# Design review: an antibody Fv against a Lactiplantibacillus cation transporter domain

The target was a cation transporter dimerization domain-containing protein from Lactiplantibacillus, possibly represented here by a single domain.

Target sequence: MQLINYSDPKVEKNYINTIQQIDGVNQVNAIDVQYSGSLVALSLVIAVSPRMTVAASFQLSERIEQVMRNQYGIIDTKVMFMPQT

Starting Fv: VH: DVQLQESGPSLVKPSQTLSLTCSVTGDSSSIFDWSWIRKFPGNRLEYMGFVDPEGNTDYNPSLKSRISITRDTSKNQYYLDLNSVTTEDTATYYCANGDLKYWGQGTLVTVSA VL: DIVLTQSPATLSVTPGNSVSLSCRASQSINSQLHWYQQKSHESPRLLIKYASQSLSGIPSRFSGSGSGTDFTLSINSVETEDFGMYFCQQSYSEPYTFGGGTKLEIK

Computed backbone of the complex, before any changes:
């Protein structure tokens, strides 16, 4: 029997604020925090410039993953990009 | 940390081409587009255009075919050419990244006979 | 082009007081409005992006609000280093455009 799981709004807000500081990130349109034992997994939908190339978006996803690993110890960050409209 | 610096002549004669260079140092790995902005006397700012990593450009229609923004990736340098200048092109010229977060110090260019 | 109208043109304030600066867009720009500070002989400094997103290195006394056409930059407890020009800028439609600026000066 699992205990009731919930995402702390302050934790999600801190993650969003950190990610929105990263150059190339316009807005975090969605964030999902999942727990697997003691590990945290993030799924993100990030708005970026419509002009951003695939190569640039790959580099940005690596930067986001690095920042979240370094600041929060999160090793599983999945990033999906969408154009800013 | 990234730093941008404009360089070029401070005085250009009417009808000539204004040519400026933006030199980028530091960690620019997160910067994809490079923009030029100018500030006229009287505190009016005008976005001039950008160049992307593939060399594609988009220019302010007010500058039409007078403007060219190019890049040299091997030198980490970006260039502004503005043709057929008049005294109305007198301004402080800035280079910046595409999000306009990182700016050079600006260079005043006076167009005068 | 999208016109951004800033008001007031000049705002006189005693340090320690709070102020609000207005930027109004000629059409909806969603939240794609950014605020800059420019002091004499300096380059513009990005204070707030996307209407309300804070930035590392910017004092927390700066905050932004609004969406659509009406946007506000708020400065709580103005400090002497805050005096200078403030510009809004939209990135919703090219060409990007700037407001005419608000001069914040000591009363």
């Amino acid at each position: 029997m699992q205990l009731i799981n919930y995402s702390d709004p302050k934790v999600e807000k801190n993650y969003i604020n950190t990610i929105q500081q990263i150059d190339g990130v316009n807005q975090v349109n969605a964030i999902d925090v999942q727990y697997s034992g003691s590990l945290v997994a993030l799924s993100l939908v990030i708005a970026v410039s419509p002009r951003m190339t695939v190569a640039a978006s790959f580099q940005l996803s690596e930067r986001i993953e690095q920042v979240m690993r370094n600041q929060y110890g999160i090793i599983d960050t999945k990033v999906m990009f969408m154009p800013q409209t | 940390d990234v730093q941008l610096q404009e360089s070029g002549p401070s005085l250009v004669k009417p009808s000539q081409t204004l040519s400026l260079t933006c030199s980028v140092t530091g960690d620019s790995s997160s910067i994809f587009d490079w923009s030029w902005i100018r500030k006229f006397p009287g505190n009016r700012l005008e976005y001039m255009g950008f160049v992307d990593p593939e060399g594609n450009t988009d220019y302010n229609p007010s500058l039409k075919s007078r403007i060219s923004i190019t890049r040299d990736t091997s030198k980490n340098q970006y260039y502004l050419d503005l043709n057929s200048v008049t005294t109305e092109d007198t301004a402080t010229y800035y280079c910046a990244n595409g999000d306009l977060k990182y700016w050079g110090q600006g260079t005043l260019v006076t167009v005068s006979a | 082009d999208i016109v951004l109208t800033q008001s007031p043109a000049t705002l006189s304030v005693t340090p320690g007081n709070s102020v609000s600066l207005s930027c109004r867009a000629s059409q909806s720009i969603n939240s794609q409005l950014h605020w800059y500070q420019q002091k004499s002989h300096e380059s513009p400094r990005l204070l707030i992006k996307y209407a309300s997103q804070s930035l590392s290195g910017i004092p927390s006394r700066f905050s932004g609000s609004g969406s659509g056409t009406d946007f506000t930059l708020s400065i709580n407890s103005v400090e002497t280093e805050d005096f200078g020009m403030y510009f809004c800028q939209q990135s919703y439609s090219e060409p990007y455009t700037f407001g005419g600026g608000t001069k914040l000066e000591i009363k």

Numbering runs sequentially along each chain; binder residues are marked VH or VL, and unmarked residues are the target's. All structures were computed, and each effect reflects a structure prediction model's assessment of the interface, not a measurement.

The site spanned helices (Q20, Q21, A56, R63), a strand (N26, Q27) and loops (including D23, R51, M52, Q84). At the start, VH D33 and VL E94 formed salt bridges with R51, VH K101 paired with D23, and VL K49 hydrogen-bonded to the backbone of Q20 and V25.

## 1. VL Q32->T + VL Q53->L

VL Q32 hydrogen-bonded to Q84, while VL Q53 lay against Q20 and bonded to both it and the N26 backbone. Predicted affinity decreased sharply, and the Fv could not be placed with confidence. Lost hydrogen bonds were a plausible cause, though neither mutation was isolated.

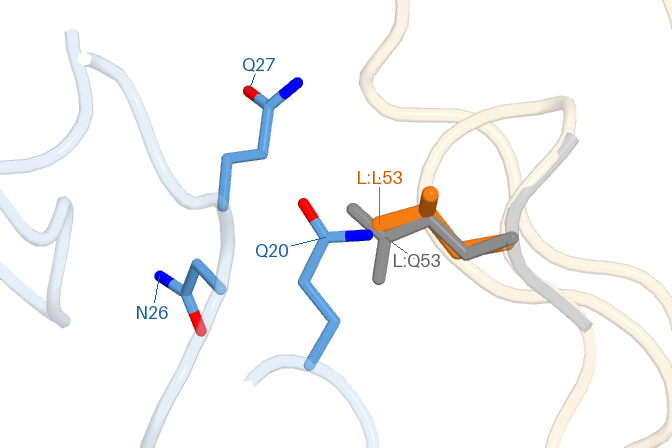
VL Q53->L is laid onto the earlier pose near Q20, N26 and Q27, with the old side chain gray, the new one orange and target residues blue. Each close-up shows one of several predicted models, with close polar atoms joined by dashes; the text goes by what most predictions agree on, which may be fewer bonds.

## 2. VL Q53->E

The amide bridging Q20 and the N26 backbone became an acid of similar size. This alone brought a large decrease in predicted affinity, with no reliable pose. Glutamate cannot donate a side-chain hydrogen bond, suggesting that this position needed a donor.

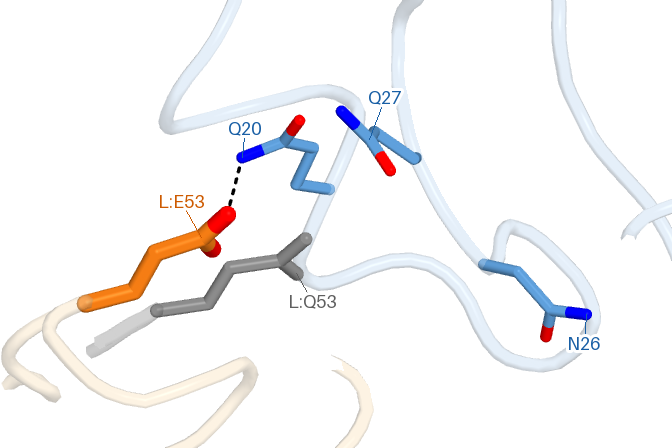
VL Q53->E is shown beside Q20, N26 and Q27.

## 3. VL Q53->S + VL S54->T

The same glutamine was shortened, and VL S54, whose backbone bonded to Q21, gained a methyl group. Predicted affinity fell steeply, and the pose was again uncertain. Serine can donate a hydrogen bond but probably lacked the reach, although the threonine may also have contributed.

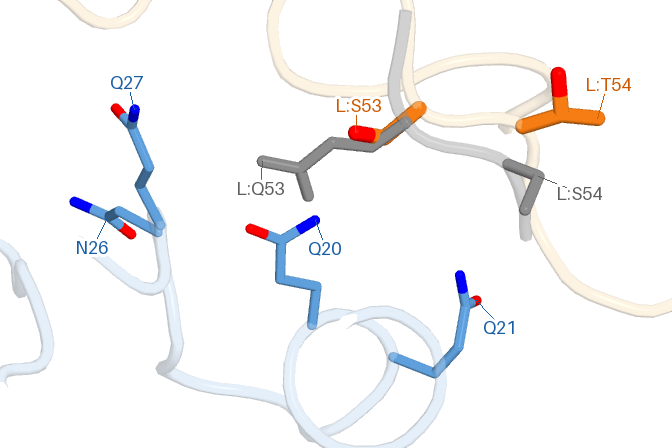
VL Q53->S + VL S54->T appears with Q20, Q21, N26 and Q27.

## 4. VL Y50->Q

VL Y50, in CDR-L2, hydrogen-bonded to N26 and rested against N26, Q27 and Q84. With glutamine there, predicted affinity increased, and this design replaced the start as the baseline.

VL Q50 stayed against N26 and bonded to Q84, so a flexible amide may have suited this amide-rich patch better than a bulky ring. Elsewhere, VH F32 reached Q59, and VL Q53 lost its hydrogen bond to Q20, which was apparently dispensable.

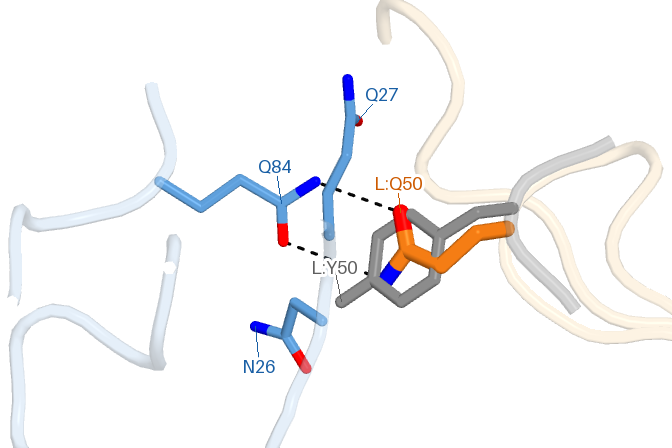
VL Y50->Q is shown among N26, Q27 and Q84.

## 5. VH F32->Q

The ring of VH F32, in CDR-H1, sat against A56 and Q59. Replacing it decreased predicted affinity. Glutamine instead touched M52 and bonded to the T53 backbone, while hydrogen bonds from VH S30 to D23 and VL Q32 to Q84 disappeared. The new polar contact probably could not repay the lost aromatic packing against the helix.

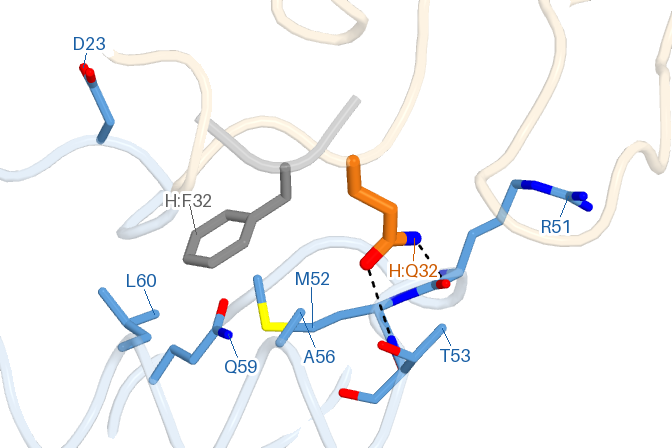
VH F32->Q is drawn with target residues including M52, T53, A56 and Q59.

## 6. VH D52->N + VL S31->N

VH D52 only grazed T53, and VL S31, in CDR-L1, had no consistent target contact. The pair increased predicted affinity, and both joined the baseline.

VL N31 hydrogen-bonded to Q27 and Q84, whereas VH N52 remained peripheral. VH Y47 gained a bond to R51 and VL Y92 met T85, although VH F32 left Q59. The longer reach of VL N31 was the likelier explanation, but neither mutation was tried alone.

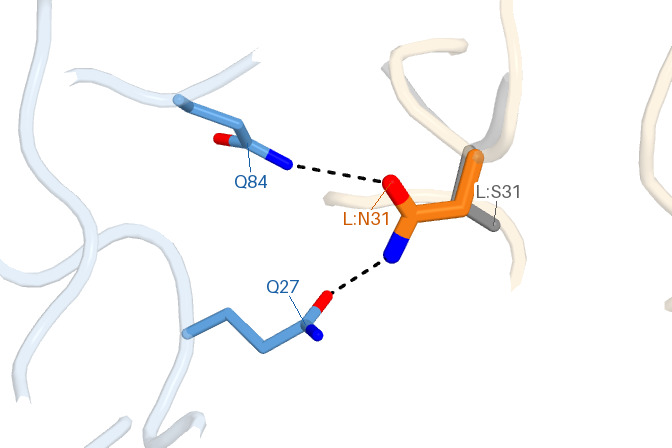
VL S31->N is shown with Q27 and Q84.

## 7. VL Q50->Y + VL Y92->E

VL Q50 touched N26 and bonded to Q84; VL Y92, in CDR-L3, leaned on T85. Predicted affinity decreased greatly. The restored tyrosine bonded to N26 in place of Q84, and VL E92 scarcely reached T85, though VH E54 gained contact with T53. Either loss could have contributed.

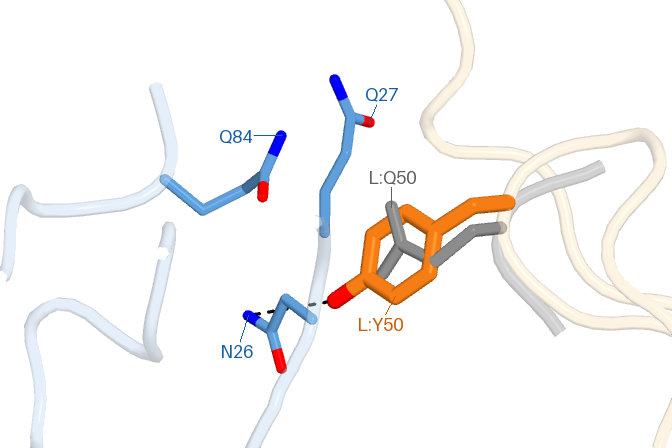
VL Q50->Y appears beside N26, Q27 and Q84.

## 8. VH G98->S + VL Y96->P

VH G98, in CDR-H3, lay at the fringe of R51, while VL Y96, in CDR-L3, pressed against it. The result was a decrease in predicted affinity. Serine stayed marginal, proline made no lasting contact, and VH Y47 lost its bond to R51. VH S30 also lost D23 and R63, while VL Q32 gained a bond to the T85 backbone. Reduced aromatic cover around R51 may have been responsible.

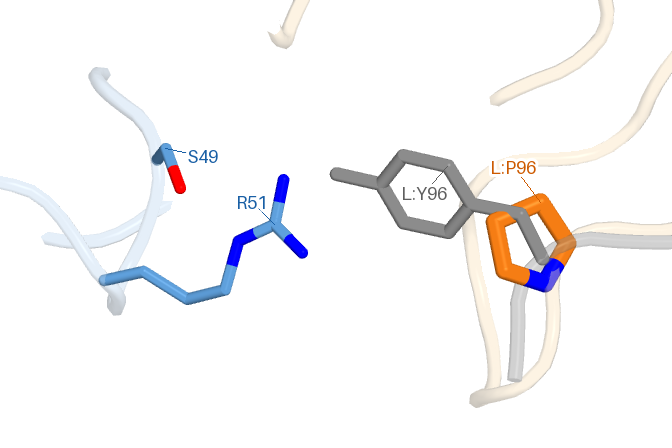
VL Y96->P is shown near S49 and R51.

## 9. VL Q50->N + VL L55->N

VL Q50 spanned N26 and Q84, and VL L55 just brushed Q21. Predicted affinity dropped far below the baseline. VL N50 bonded to the N26 backbone but no longer to Q84, VL N55 remained marginal, and VL Y92 lost T85. Asparagine was perhaps too short to span the patch, although a cost from removing the leucine could not be excluded.

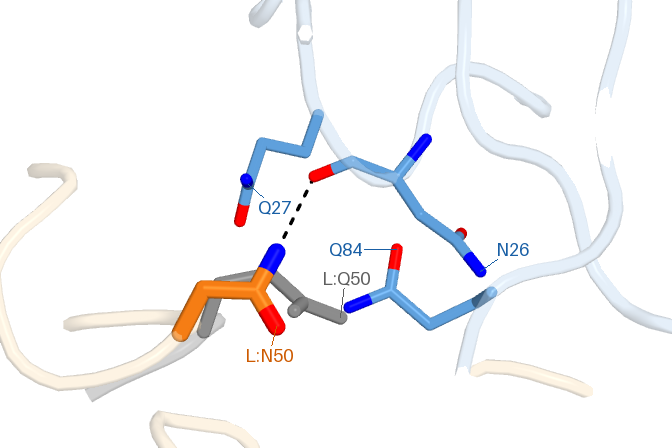
VL Q50->N is drawn with N26, Q27 and Q84.

## 10. VL Q50->Y

The glutamine contacting N26 and Q84 reverted to tyrosine, this time alone. A large decrease in predicted affinity followed. The hydrogen bond moved from Q84 to N26, and contacts were lost between VH S30 and R63, VH Y47 and R51, and VL N30 and the T85 backbone. The ring may have shifted the whole Fv, and this mutation could have sufficed to explain round 7.

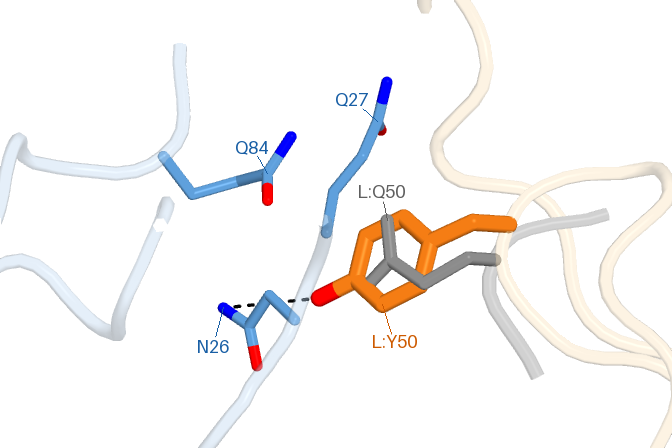
The single mutation VL Q50->Y appears with N26, Q27 and Q84.

## 11. VH F50->N + VL L55->V

VH F50, in CDR-H2, lay against R51, while VL L55 hardly met Q21. Predicted affinity decreased steeply. Both new side chains made only glancing contact, VH Y47 lost its bond to R51, and VH S30 left R63. Aromatic faces suit arginine's flat, charged group, so removing the ring was a likely cause, though it was not isolated.

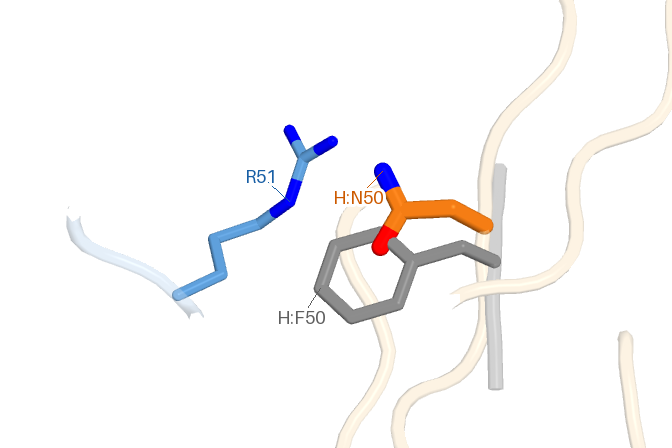
VH F50->N is shown next to R51.

## 12. VH D33->I + VL Q53->S

VH D33 formed a salt bridge with R51, and VL Q53 touched Q20 and bonded to the N26 backbone. Predicted affinity fell sharply, leaving no trustworthy pose. Isoleucine cannot pair with a charge, but its share was unclear, since every earlier variant lacking VL Q53 had fared similarly.

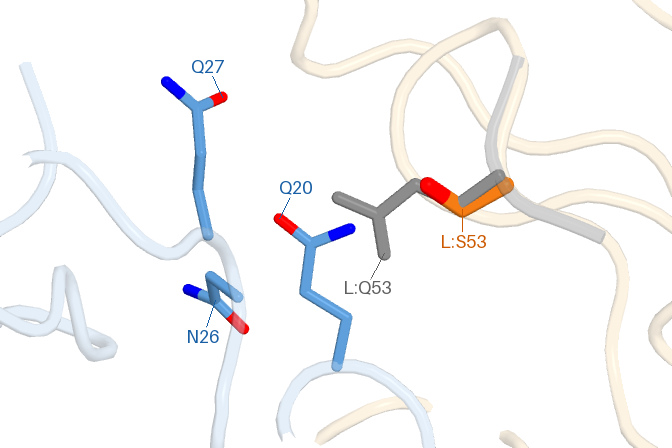
VL Q53->S is overlaid on the earlier pose beside Q20, N26 and Q27.

## 13. VL S56->D

VL S56, in CDR-L2, hydrogen-bonded to Q21 through its own backbone. Predicted affinity was essentially unchanged, and the baseline stood. Aspartate kept that bond and added some packing against Q21, consistent with a position where the main chain did the work.

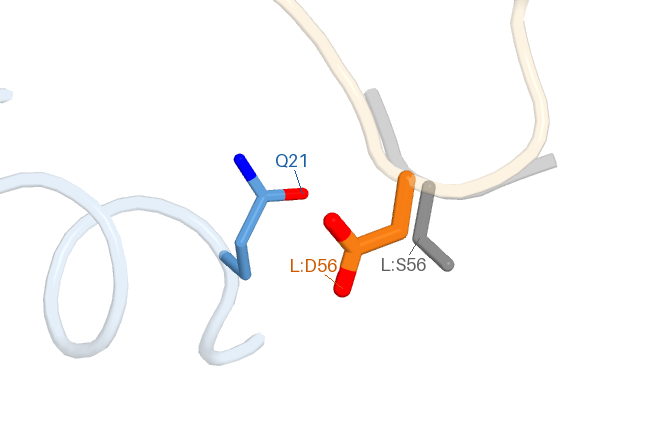
VL S56->D is shown beside Q21.

## 14. VH F50->W + VL Q50->N

VH F50 flanked R51, and VL Q50 contacted N26 and Q84. Together the mutations decreased predicted affinity. Tryptophan stayed against R51, while VL N50 again bonded to the N26 backbone and gave up Q84. VH E54 gained T53, and VH S30 lost R63. The resemblance to round 9 pointed to the shortened amide as the likely cost.

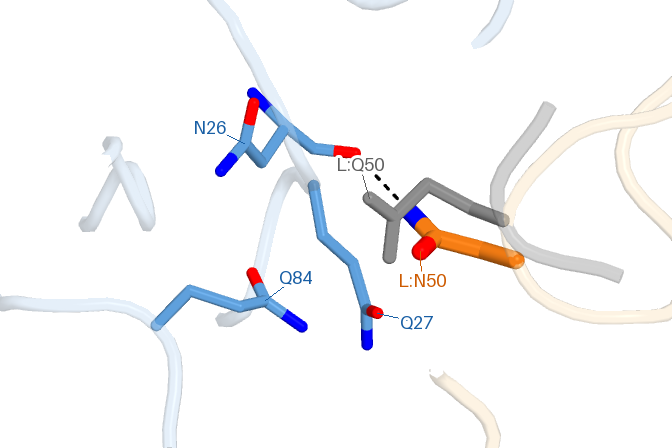
VL Q50->N appears among N26, Q27 and Q84.

## 15. VH F50->Y

The phenylalanine against R51 gained a hydroxyl group. Predicted affinity held about level, so the mutation was not kept. Tyrosine made the same contact, suggesting that the ring mattered and the hydroxyl added little.

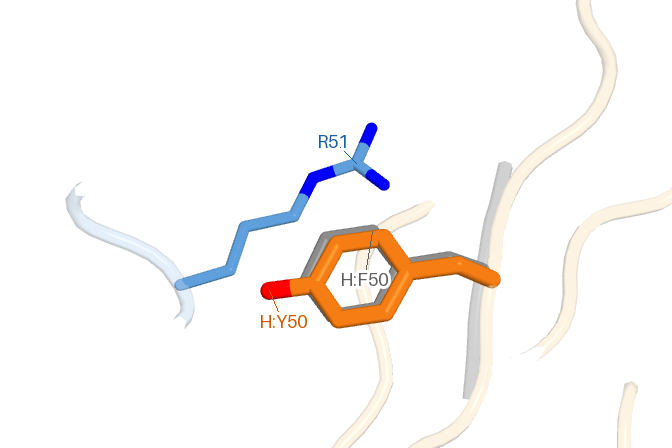
VH F50->Y is drawn with R51.

## 16. VH Y102->R + VL Y96->D

VH Y102, in CDR-H3, touched and hydrogen-bonded to D23, and VL Y96 bordered R51. There was no clear change in predicted affinity, and the baseline remained.

VH R102 formed a salt bridge with D23, and VH D99 and VH K101 gained bonds to the target backbone. However, VH D99 sat near the like-charged D23, VL D96 had no stable contact, VH Y47 lost its bond to R51, and VL Y92 left T85. Gains and losses may have cancelled.

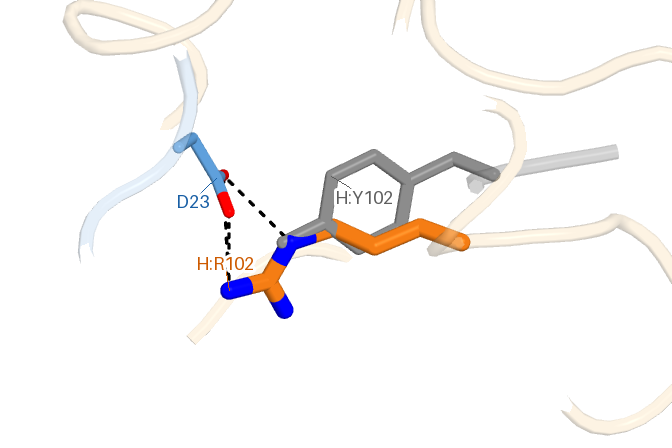
VH Y102->R is shown with D23.

## 17. VH S30->M + VH F50->W

VH S30, in CDR-H1, bonded to D23 and touched R63, while VH F50 lay against R51. Predicted affinity increased, and both mutations were kept.

Methionine gave up the D23 bond and settled against L60 and R63, while tryptophan maintained the R51 contact. Q59 gained packing from VH F32 and a bond from the VH S29 backbone. Better nonpolar coverage of the helix was a plausible reason, but the larger ring may also have helped.

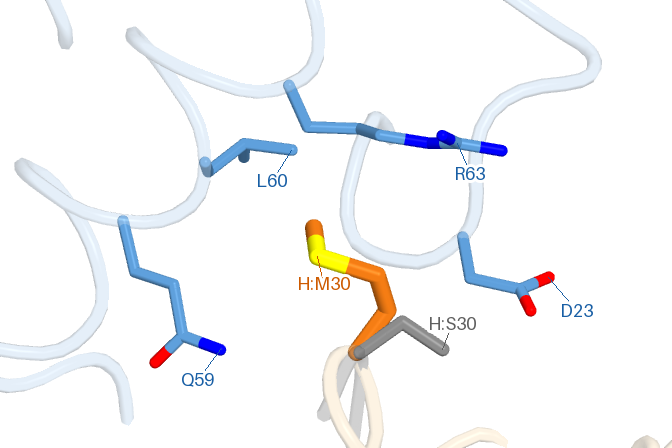
VH S30->M appears with D23, Q59, L60 and R63.

## The final design

The round 17 design was the best overall, with predicted affinity far above the start and a confidently modelled interface. It carried VH S30->M + VH F50->W + VH D52->N + VL S31->N + VL Y50->Q.

Final Fv: VH: DVQLQESGPSLVKPSQTLSLTCSVTGDSSMIFDWSWIRKFPGNRLEYMGWVNPEGNTDYNPSLKSRISITRDTSKNQYYLDLNSVTTEDTATYYCANGDLKYWGQGTLVTVSA VL: DIVLTQSPATLSVTPGNSVSLSCRASQSINNQLHWYQQKSHESPRLLIKQASQSLSGIPSRFSGSGSGTDFTLSINSVETEDFGMYFCQQSYSEPYTFGGGTKLEIK

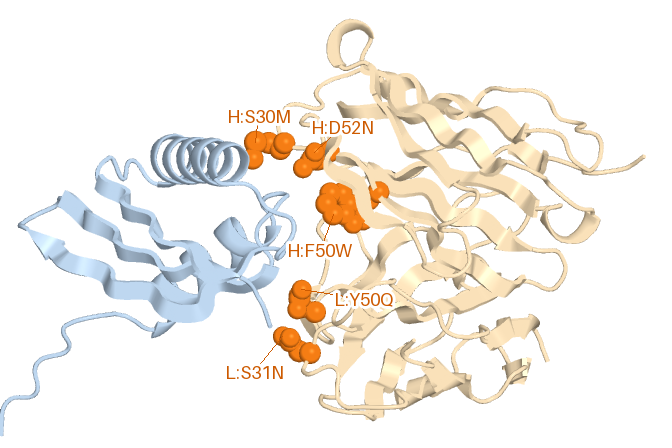
The whole final complex is shown with the target pale blue, the binder pale orange and side chains that differ from the start as orange spheres.

## What the predictions favored

Around N26, Q27 and Q84, the predictions favored amides of suitable length: glutamine at VL 50 and VL 53, and probably asparagine at VL 31. Around R51, they favored aromatic rings alongside the acids VH D33 and VL E94. Phenylalanine, tyrosine and tryptophan all fitted at VH 50, with VH Y47 and VL Y96 also contacting the arginine.

The helix from A56 to R63 appeared to prefer nonpolar bulk, namely phenylalanine at VH 32 and probably methionine at VH 30. VH K101 at D23 and VL K49 at the target backbone persisted but were never varied, while VL 56 tolerated aspartate.

The clearest things to avoid were replacing VL Q53, restoring tyrosine at VL 50 and putting glutamine at VH 32. Paired mutations also argued, less directly, against asparagine at VL 50 or VH 50 and proline at VL 96.